A lone tryptophan, next to a histidine and among helical leucines and lysines, marked the site on the target, a bacterial DUF3368 domain-containing protein. A 65-residue minibinder was modelled against it and mutated stepwise. All structures and binding effects were model predictions, and experiments might show otherwise.

Target sequence: MIVFSNTTPFIALSSIGKLELLPALFDEIYVVDAVVAECAEGGRIIVPDLTRLSWIRVISSEVSEPHPLLLSLGHGEKHTINMAFKMKANYVVLDEKIGRNVAEYLGLVVTGTLGVLLKARQQKLIDSFTACALAMQAQGIRYNMNLLKKLAWHVGETL

Starting binder sequence: QEEDEEEDELVEALFSALPQPADVSEIEAIMERYRAARQAGDPAYRALRRELLRLLAELAERERQ

Here is the predicted structure of the unmutated complex.
Amino acid sequence: MIVFSNTTPFIALSSIGKLELLPALFDEIYVVDAVVAECAEGGRIIVPDLTRLSWIRVISSEVSEPHPLLLSLGHGEKHTINMAFKMKANYVVLDEKIGRNVAEYLGLVVTGTLGVLLKARQQKLIDSFTACALAMQAQGIRYNMNLLKKLAWHVGETL
Amino acid sequence: QEEDEEEDELVEALFSALPQPADVSEIEAIMERYRAARQAGDPAYRALRRELLRLLAELAERERQ
Repeated sequence: MIVFSNTTPFIALSSIGKLELLPALFDEIYVVDAVVAECAEGGRIIVPDLTRLSWIRVISSEVSEPHPLLLSLGHGEKHTINMAFKMKANYVVLDEKIGRNVAEYLGLVVTGTLGVLLKARQQKLIDSFTACALAMQAQGIRYNMNLLKKLAWHVGETL
Repeated sequence: QEEDEEEDELVEALFSALPQPADVSEIEAIMERYRAARQAGDPAYRALRRELLRLLAELAERERQ
């Protein structure tokens, strides 16, 4: 299984100390070097050094020219989608609206951080989808509240 | 549109979290058609999305009982 992730899911999961959900669900995560660099830049939320994680596979983004539809996207995002497309990834973990739409147009299967939390809840890796999503919001991660309410309802939780 | 994107994210998240693929072959077939129609820009994808959301809601209700 080939799963790529962009920067934002790493930030969101790190914000609540749940980065380990990724290997628990997917075994390995493929990450372009541009995303490694973005995570290492530091900000309010600290992402662990991805190059030291045994379940991370770093892929060079400089090997190929991006598909033209990707040129308007952010640097890490465009290389993530381009390499996922070229490697025929099974999943791409993306939160950004335009990047998600472009990836889906290219035929990629896209999930977001909320999809990761939902899978984790269904596999009983976390006790509450809602508690994790709200904890991320307390750290400054923004989510669509209508989407949160609908996902919570699906797993028998109330927001 | 915002509502289209929200519902597309909802159906993808719900499908990816399904616990038992053996009893979901109809949902998988519709999901495949939905993704193909969406990729092609075919507005029929909205009808397929509505059907998927209905089936996923019914499955969720059944599992809660």

The first mutant, L14A, shortened a leucine in the binder's first helix that packed against target Leu151 and His154. Predicted affinity fell sharply, and the complex could no longer be modelled with confidence. Alanine was probably too short to reach these residues.

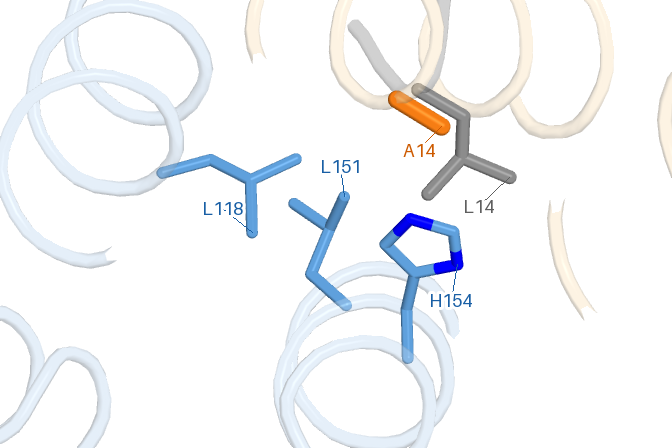
L14A is shown with target Leu118, Leu151 and His154, with the old side chain gray, the new one orange and target residues blue. Only one of the repeated predictions is pictured each time, with dashes for its possible hydrogen bonds; the text counts only contacts that most of the models share.

P19E/A29P changed a loop proline and an alanine in the second helix, neither in steady contact with the target. With these mutations, the binder was predicted to grip better. Glu19 lay against target Gln122 and Gln123, while Pro29 made no lasting contact. A longer polar side chain plausibly suited the glutamines, but the mutations were not tested separately. This mutant became the current lead.

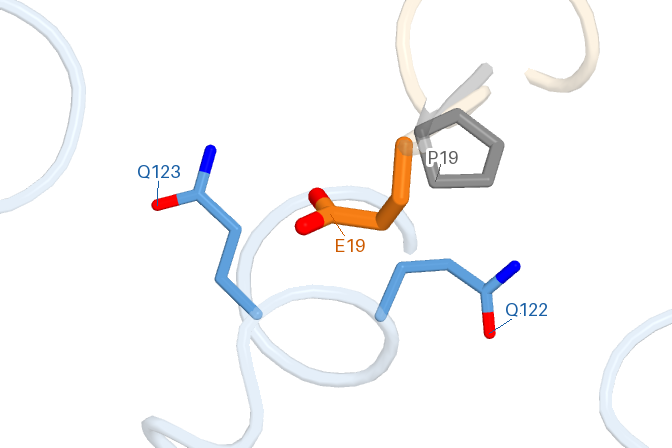
P19E is shown with target Gln122 and Gln123.

R35Q replaced a second-helix arginine that rested on target Val109. Its modelled effect was to weaken binding greatly, leaving no reliable pose. Arginine can pack against a valine with its long stem, which glutamine may have been unable to imitate.

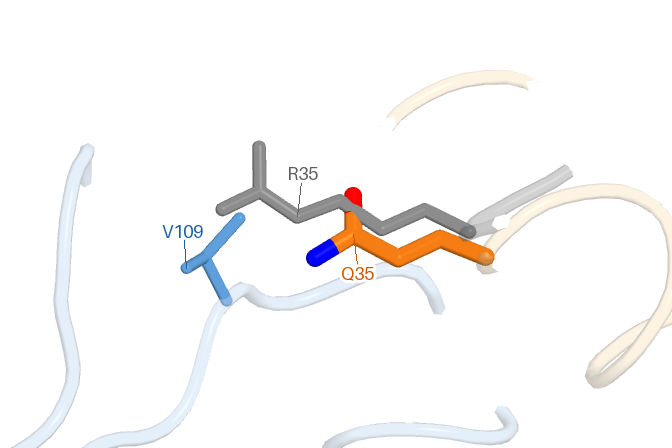
R35Q, overlaid on the lead's pose, is shown with target Val109.

E6Y/E61R altered first-helix Glu6, which packed on target Leu147 and formed a salt bridge with Lys150, and third-helix Glu61, which grazed target Trp153. The pair appeared to hurt predicted binding badly, and the binder's placement became uncertain. Tyrosine could not form the salt bridge, although either mutation might have been responsible.

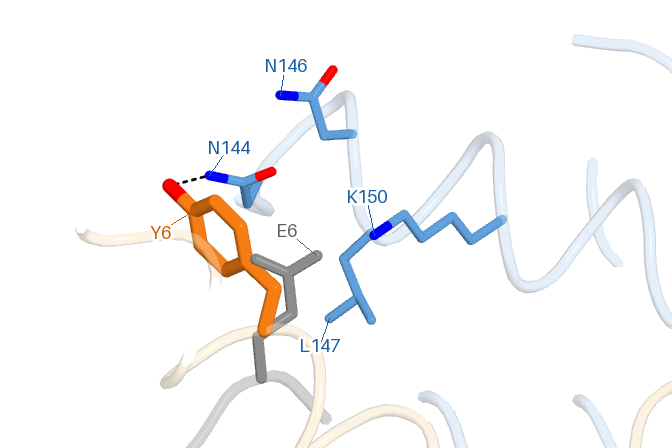
E6Y is shown with target Asn144, Asn146, Leu147 and Lys150.

L14M put a flexible, unbranched side chain in place of the leucine against target Leu151 and His154. It yielded a much looser binder in the prediction, without a dependable pose. Since methionine is also hydrophobic and similar in size, leucine's branched shape probably mattered.

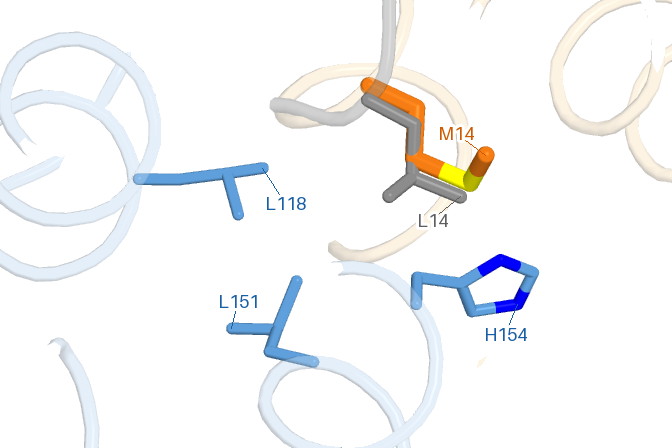
L14M is shown with target Leu118, Leu151 and His154.

R35F substituted an aromatic ring for the arginine on target Val109. The change was computed to be strongly destabilizing for binding, and the arrangement of the complex was unresolved. Neither a polar nor a hydrophobic replacement had served, suggesting a need for arginine's length or charge that the valine contact alone did not explain.

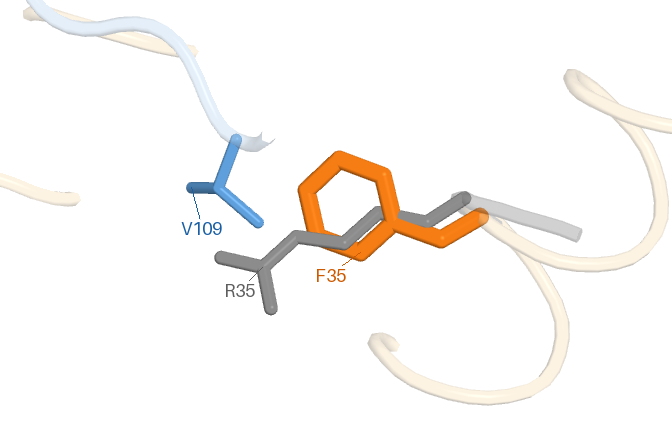
R35F, superimposed on the lead's pose, is shown with target Val109.

Q39E added a charge to second-helix Gln39, which brushed target Glu104, Tyr105, Leu106 and Gly107. Expected affinity dropped steeply, and no trustworthy pose emerged. Glutamate may have been repelled by Glu104, and it could not donate the hydrogen bond that Gln39 had made to the Tyr105 backbone in the starting design.

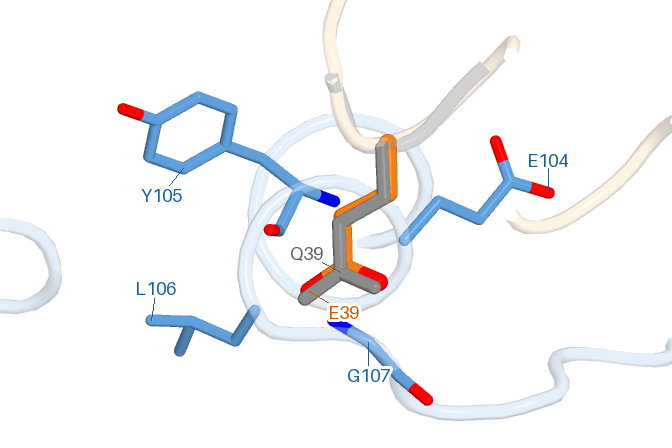
Q39E, placed on the lead's pose, is shown with target Glu104, Tyr105, Leu106 and Gly107.

L14S introduced a small polar residue where leucine met target Leu151 and His154. The modelled grip was far worse, with the docking in doubt. Serine presumably gave up the hydrophobic packing and also favored the helix less.

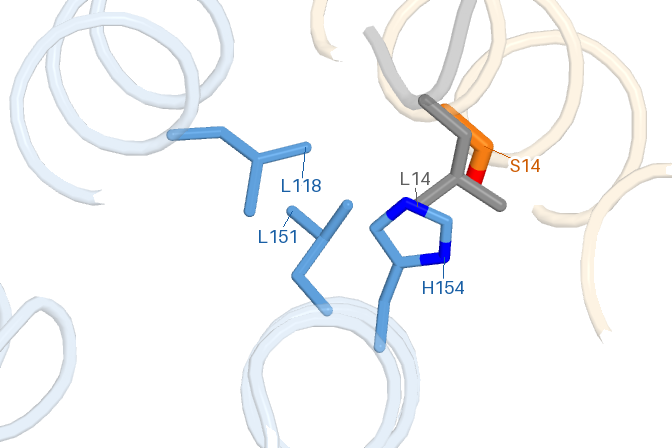
L14S is shown with target Leu118, Leu151 and His154.

A13G/R38M changed first-helix Ala13, in slight contact with target Gly115, Leu118 and Leu151, and second-helix Arg38, which packed and formed a salt bridge with target Glu104. Together they weakened predicted binding severely, and no pose was convincing. Glycine could have loosened the helix and methionine removed the charge pairing, but their shares were unknown.

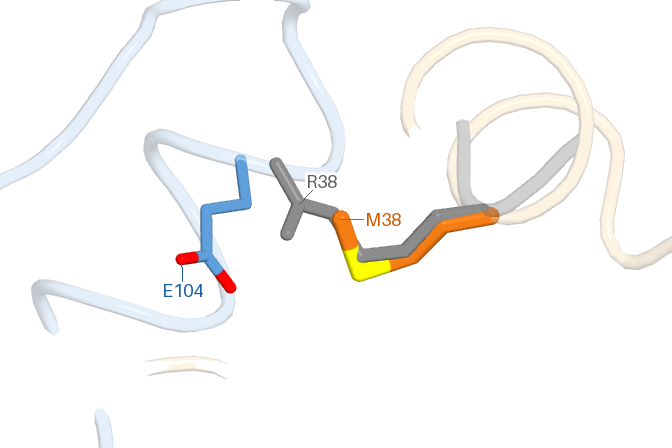
R38M, overlaid on the lead's pose, is shown with target Glu104.

A17L enlarged an alanine at the end of the first helix that sat against target Leu118 and Gln122. This seemed very harmful to computed binding, and the binder could not be placed reliably. The helix probably approached the target too closely here to accommodate leucine.

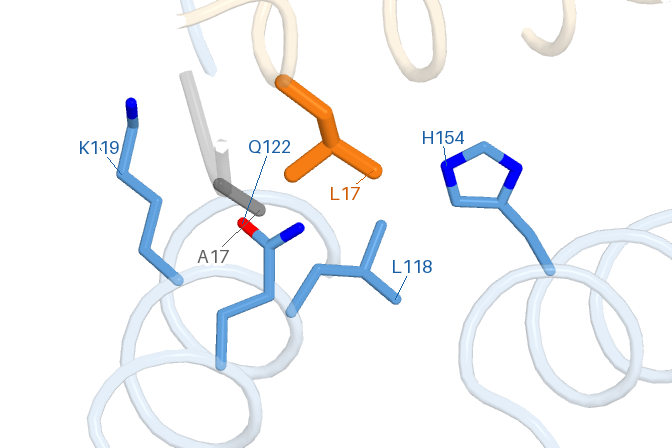
A17L is shown with target Leu118, Lys119, Gln122 and His154.

E19Q/E63P neutralized the loop glutamate lying on target Gln122 and Gln123 and replaced third-helix Glu63, which only skimmed Gln122. The result was a far looser predicted binder of uncertain orientation. Proline may have disrupted the helix, or the lost charge near target Lys119 may have mattered.

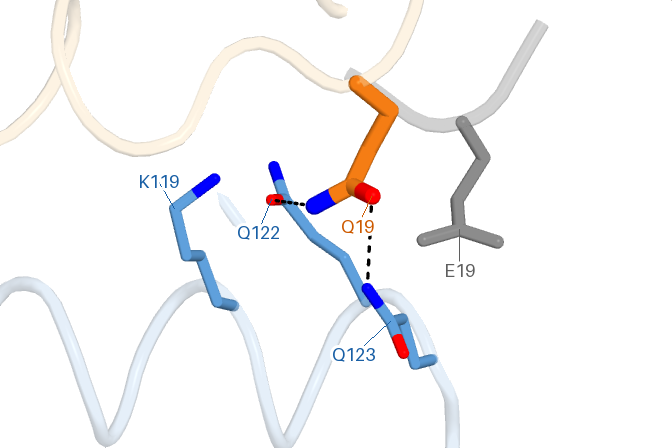
E19Q is shown with target Lys119, Gln122 and Gln123.

S16V replaced a first-helix serine whose backbone was hydrogen-bonded to target Lys119. The model rated it highly destabilizing for binding and settled on no firm pose. A backbone bond needs no particular side chain, so the known contact did not explain this. Valine's branching next to the backbone may have fitted the helix poorly.

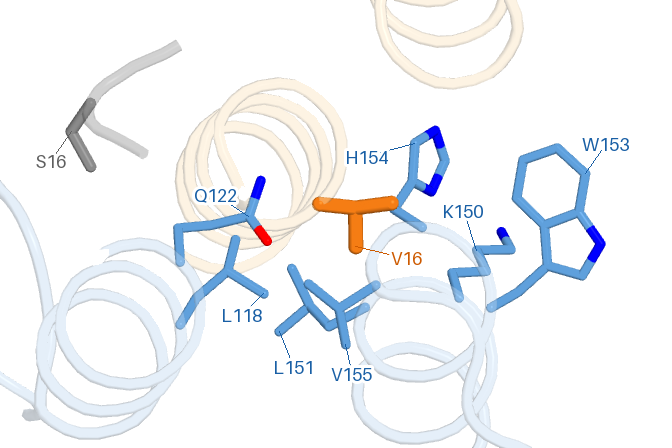
S16V, superimposed on the lead's pose, is shown with target residues including Leu118, Gln122, Leu151 and His154.

E6M/A17D changed both the glutamate touching target Leu147 and Lys150 and the alanine against target Leu118 and Gln122. Predicted affinity went far down, and the model of the complex was unreliable. Losing the salt bridge and forcing a charge against a leucine were both plausible causes.

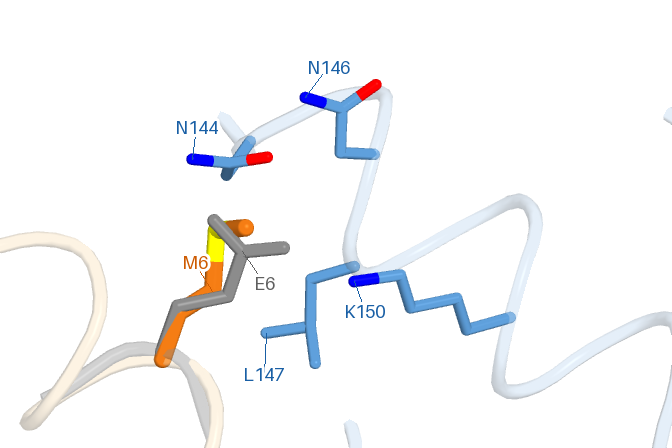
E6M, placed on the lead's pose, is shown with target Asn144, Asn146, Leu147 and Lys150.

E2L/E9N removed two first-helix glutamates: Glu2, in marginal contact with target Asn144, and Glu9, packed against target Arg100 and Leu147. The binder was expected to grip much worse, and its position was poorly defined. Asparagine lacked the reach and charge that suited Arg100, though E2L could also have contributed.

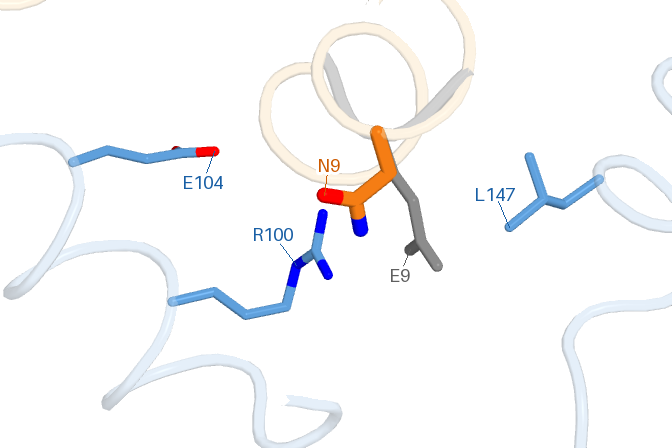
E9N, overlaid on the lead's pose, is shown with target Arg100, Glu104 and Leu147.

L14Y/L56T exchanged the leucine on target Leu151 and His154 along with third-helix Leu56, which lightly touched His154. The pair greatly weakened modelled binding and gave no credible pose. A poor fit for tyrosine would agree with the other position 14 mutants, but its effect was not isolated.

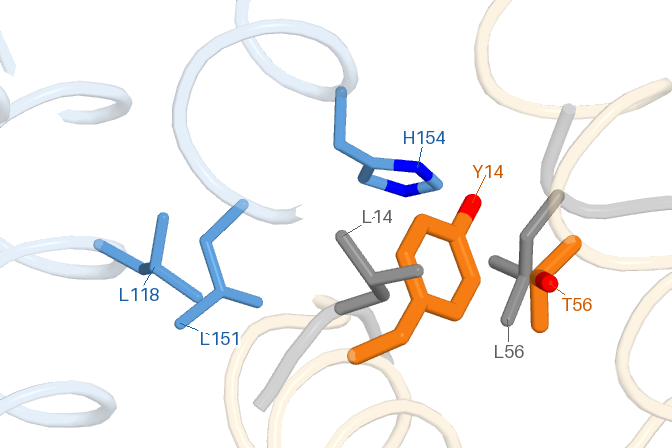
L14Y/L56T is shown with target Leu118, Leu151 and His154.

A13I enlarged the alanine that just reached target Gly115, Leu118 and Leu151. It appeared to help predicted binding greatly. Ile13 packed against Leu151, probably filling hydrophobic space that alanine had left empty. Binder Glu6, Glu12 and Phe15 gained packing on target Asn144, Glu104 and Val109, respectively. Binder Glu5 lost its hydrogen bond to target Asn101, and Glu19 its packing on the glutamines. The mutation was carried forward.

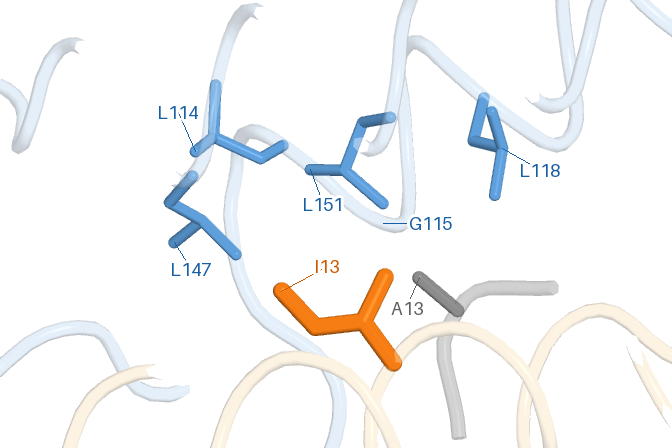
A13I is shown with target Leu114, Gly115, Leu118, Leu147 and Leu151.

S16F replaced the serine, which in the current lead touched target Tyr91, packed and hydrogen-bonded with Thr111, and kept its backbone bond to Lys119. It yielded a tighter predicted binder. Phe16 retained the backbone bond and packed against target Phe26, Tyr91, Thr111, Gly115 and Lys119. Unlike valine, tested in an earlier lead, the ring probably reached far enough along this aromatic surface to repay the lost side-chain hydrogen bond. Binder Ile13 gained target Leu114, and Glu5 and Glu6 formed hydrogen bonds to target Asn101 and Asn144, although Glu6 and Glu12 lost some packing. This mutant became the current lead.

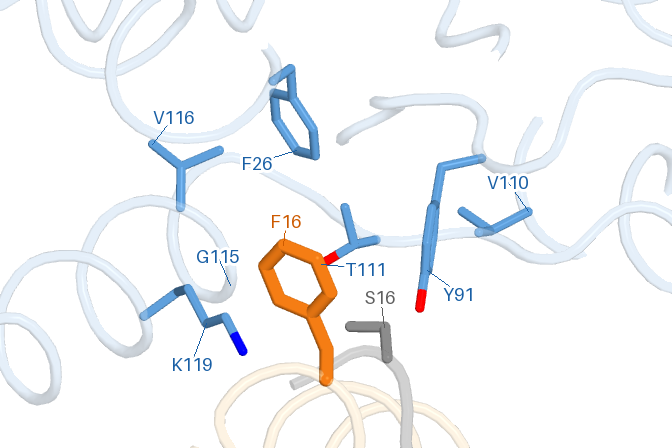
S16F is shown with target residues including Phe26, Tyr91, Thr111, Gly115 and Lys119.

E6R/L14M reversed the charge of the glutamate bonded to target Asn144 and Lys150 and again replaced the leucine on target Leu151 and His154. The pair was computed to be destabilizing for binding. Arg6 touched Asn144 without the hydrogen bond or salt bridge, Met14 held only His154, and binder Ala57 left target Trp153. Both mutations thus shed contacts and probably shared the cost, so the lead was kept.

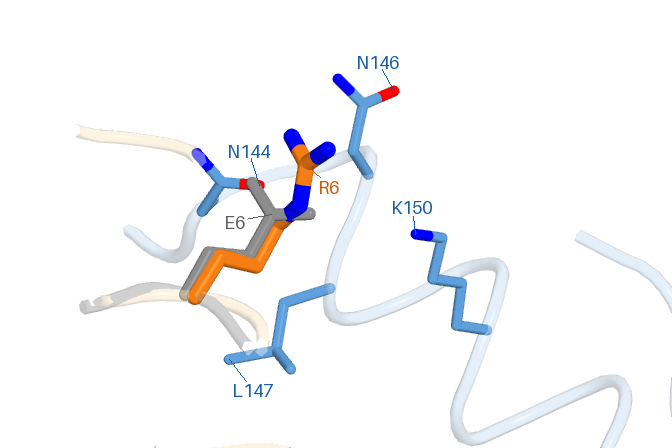
E6R is shown with target Asn144, Asn146, Leu147 and Lys150.

The best design overall carried A13I/S16F/P19E/A29P. It was predicted to bind far better than the starting design, with a confidently modelled interface.

Final binder sequence: QEEDEEEDELVEILFFALEQPADVSEIEPIMERYRAARQAGDPAYRALRRELLRLLAELAERERQ

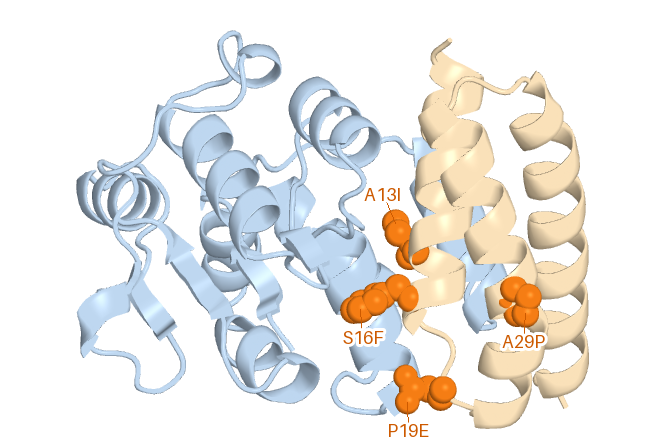
The final complex is shown with the target pale blue, the binder pale orange and the side chains that differ from the start as orange spheres.

The predictions favored a hydrophobic center on the binder's first helix. Ile13 filled the space by target Leu114, Gly115, Leu118 and Leu151, and Phe16 reached target Phe26 and Tyr91. Position 14 preferred leucine against target Leu151 and His154, position 17 a small alanine against Leu118, and the unvaried Leu10 packed alongside.

Around this center, the models favored complementary charges, although the evidence came from contacts and paired mutations. Binder Glu5, Glu6, Glu9 and Glu19 met target Lys97, Lys150, Arg100 and Lys119, respectively, and binder Arg38 met target Glu104. Arg35 on target Val109 and neutral Gln39 at the Tyr105 backbone were best left intact, while the binder's Ala57, Ala60 and Arg64 covered target Trp153 and His154. The predictions argued against replacing Leu14 or Arg35, valine at 16, bulk at 17, an acid at 39, and giving up the salt bridges around the rim.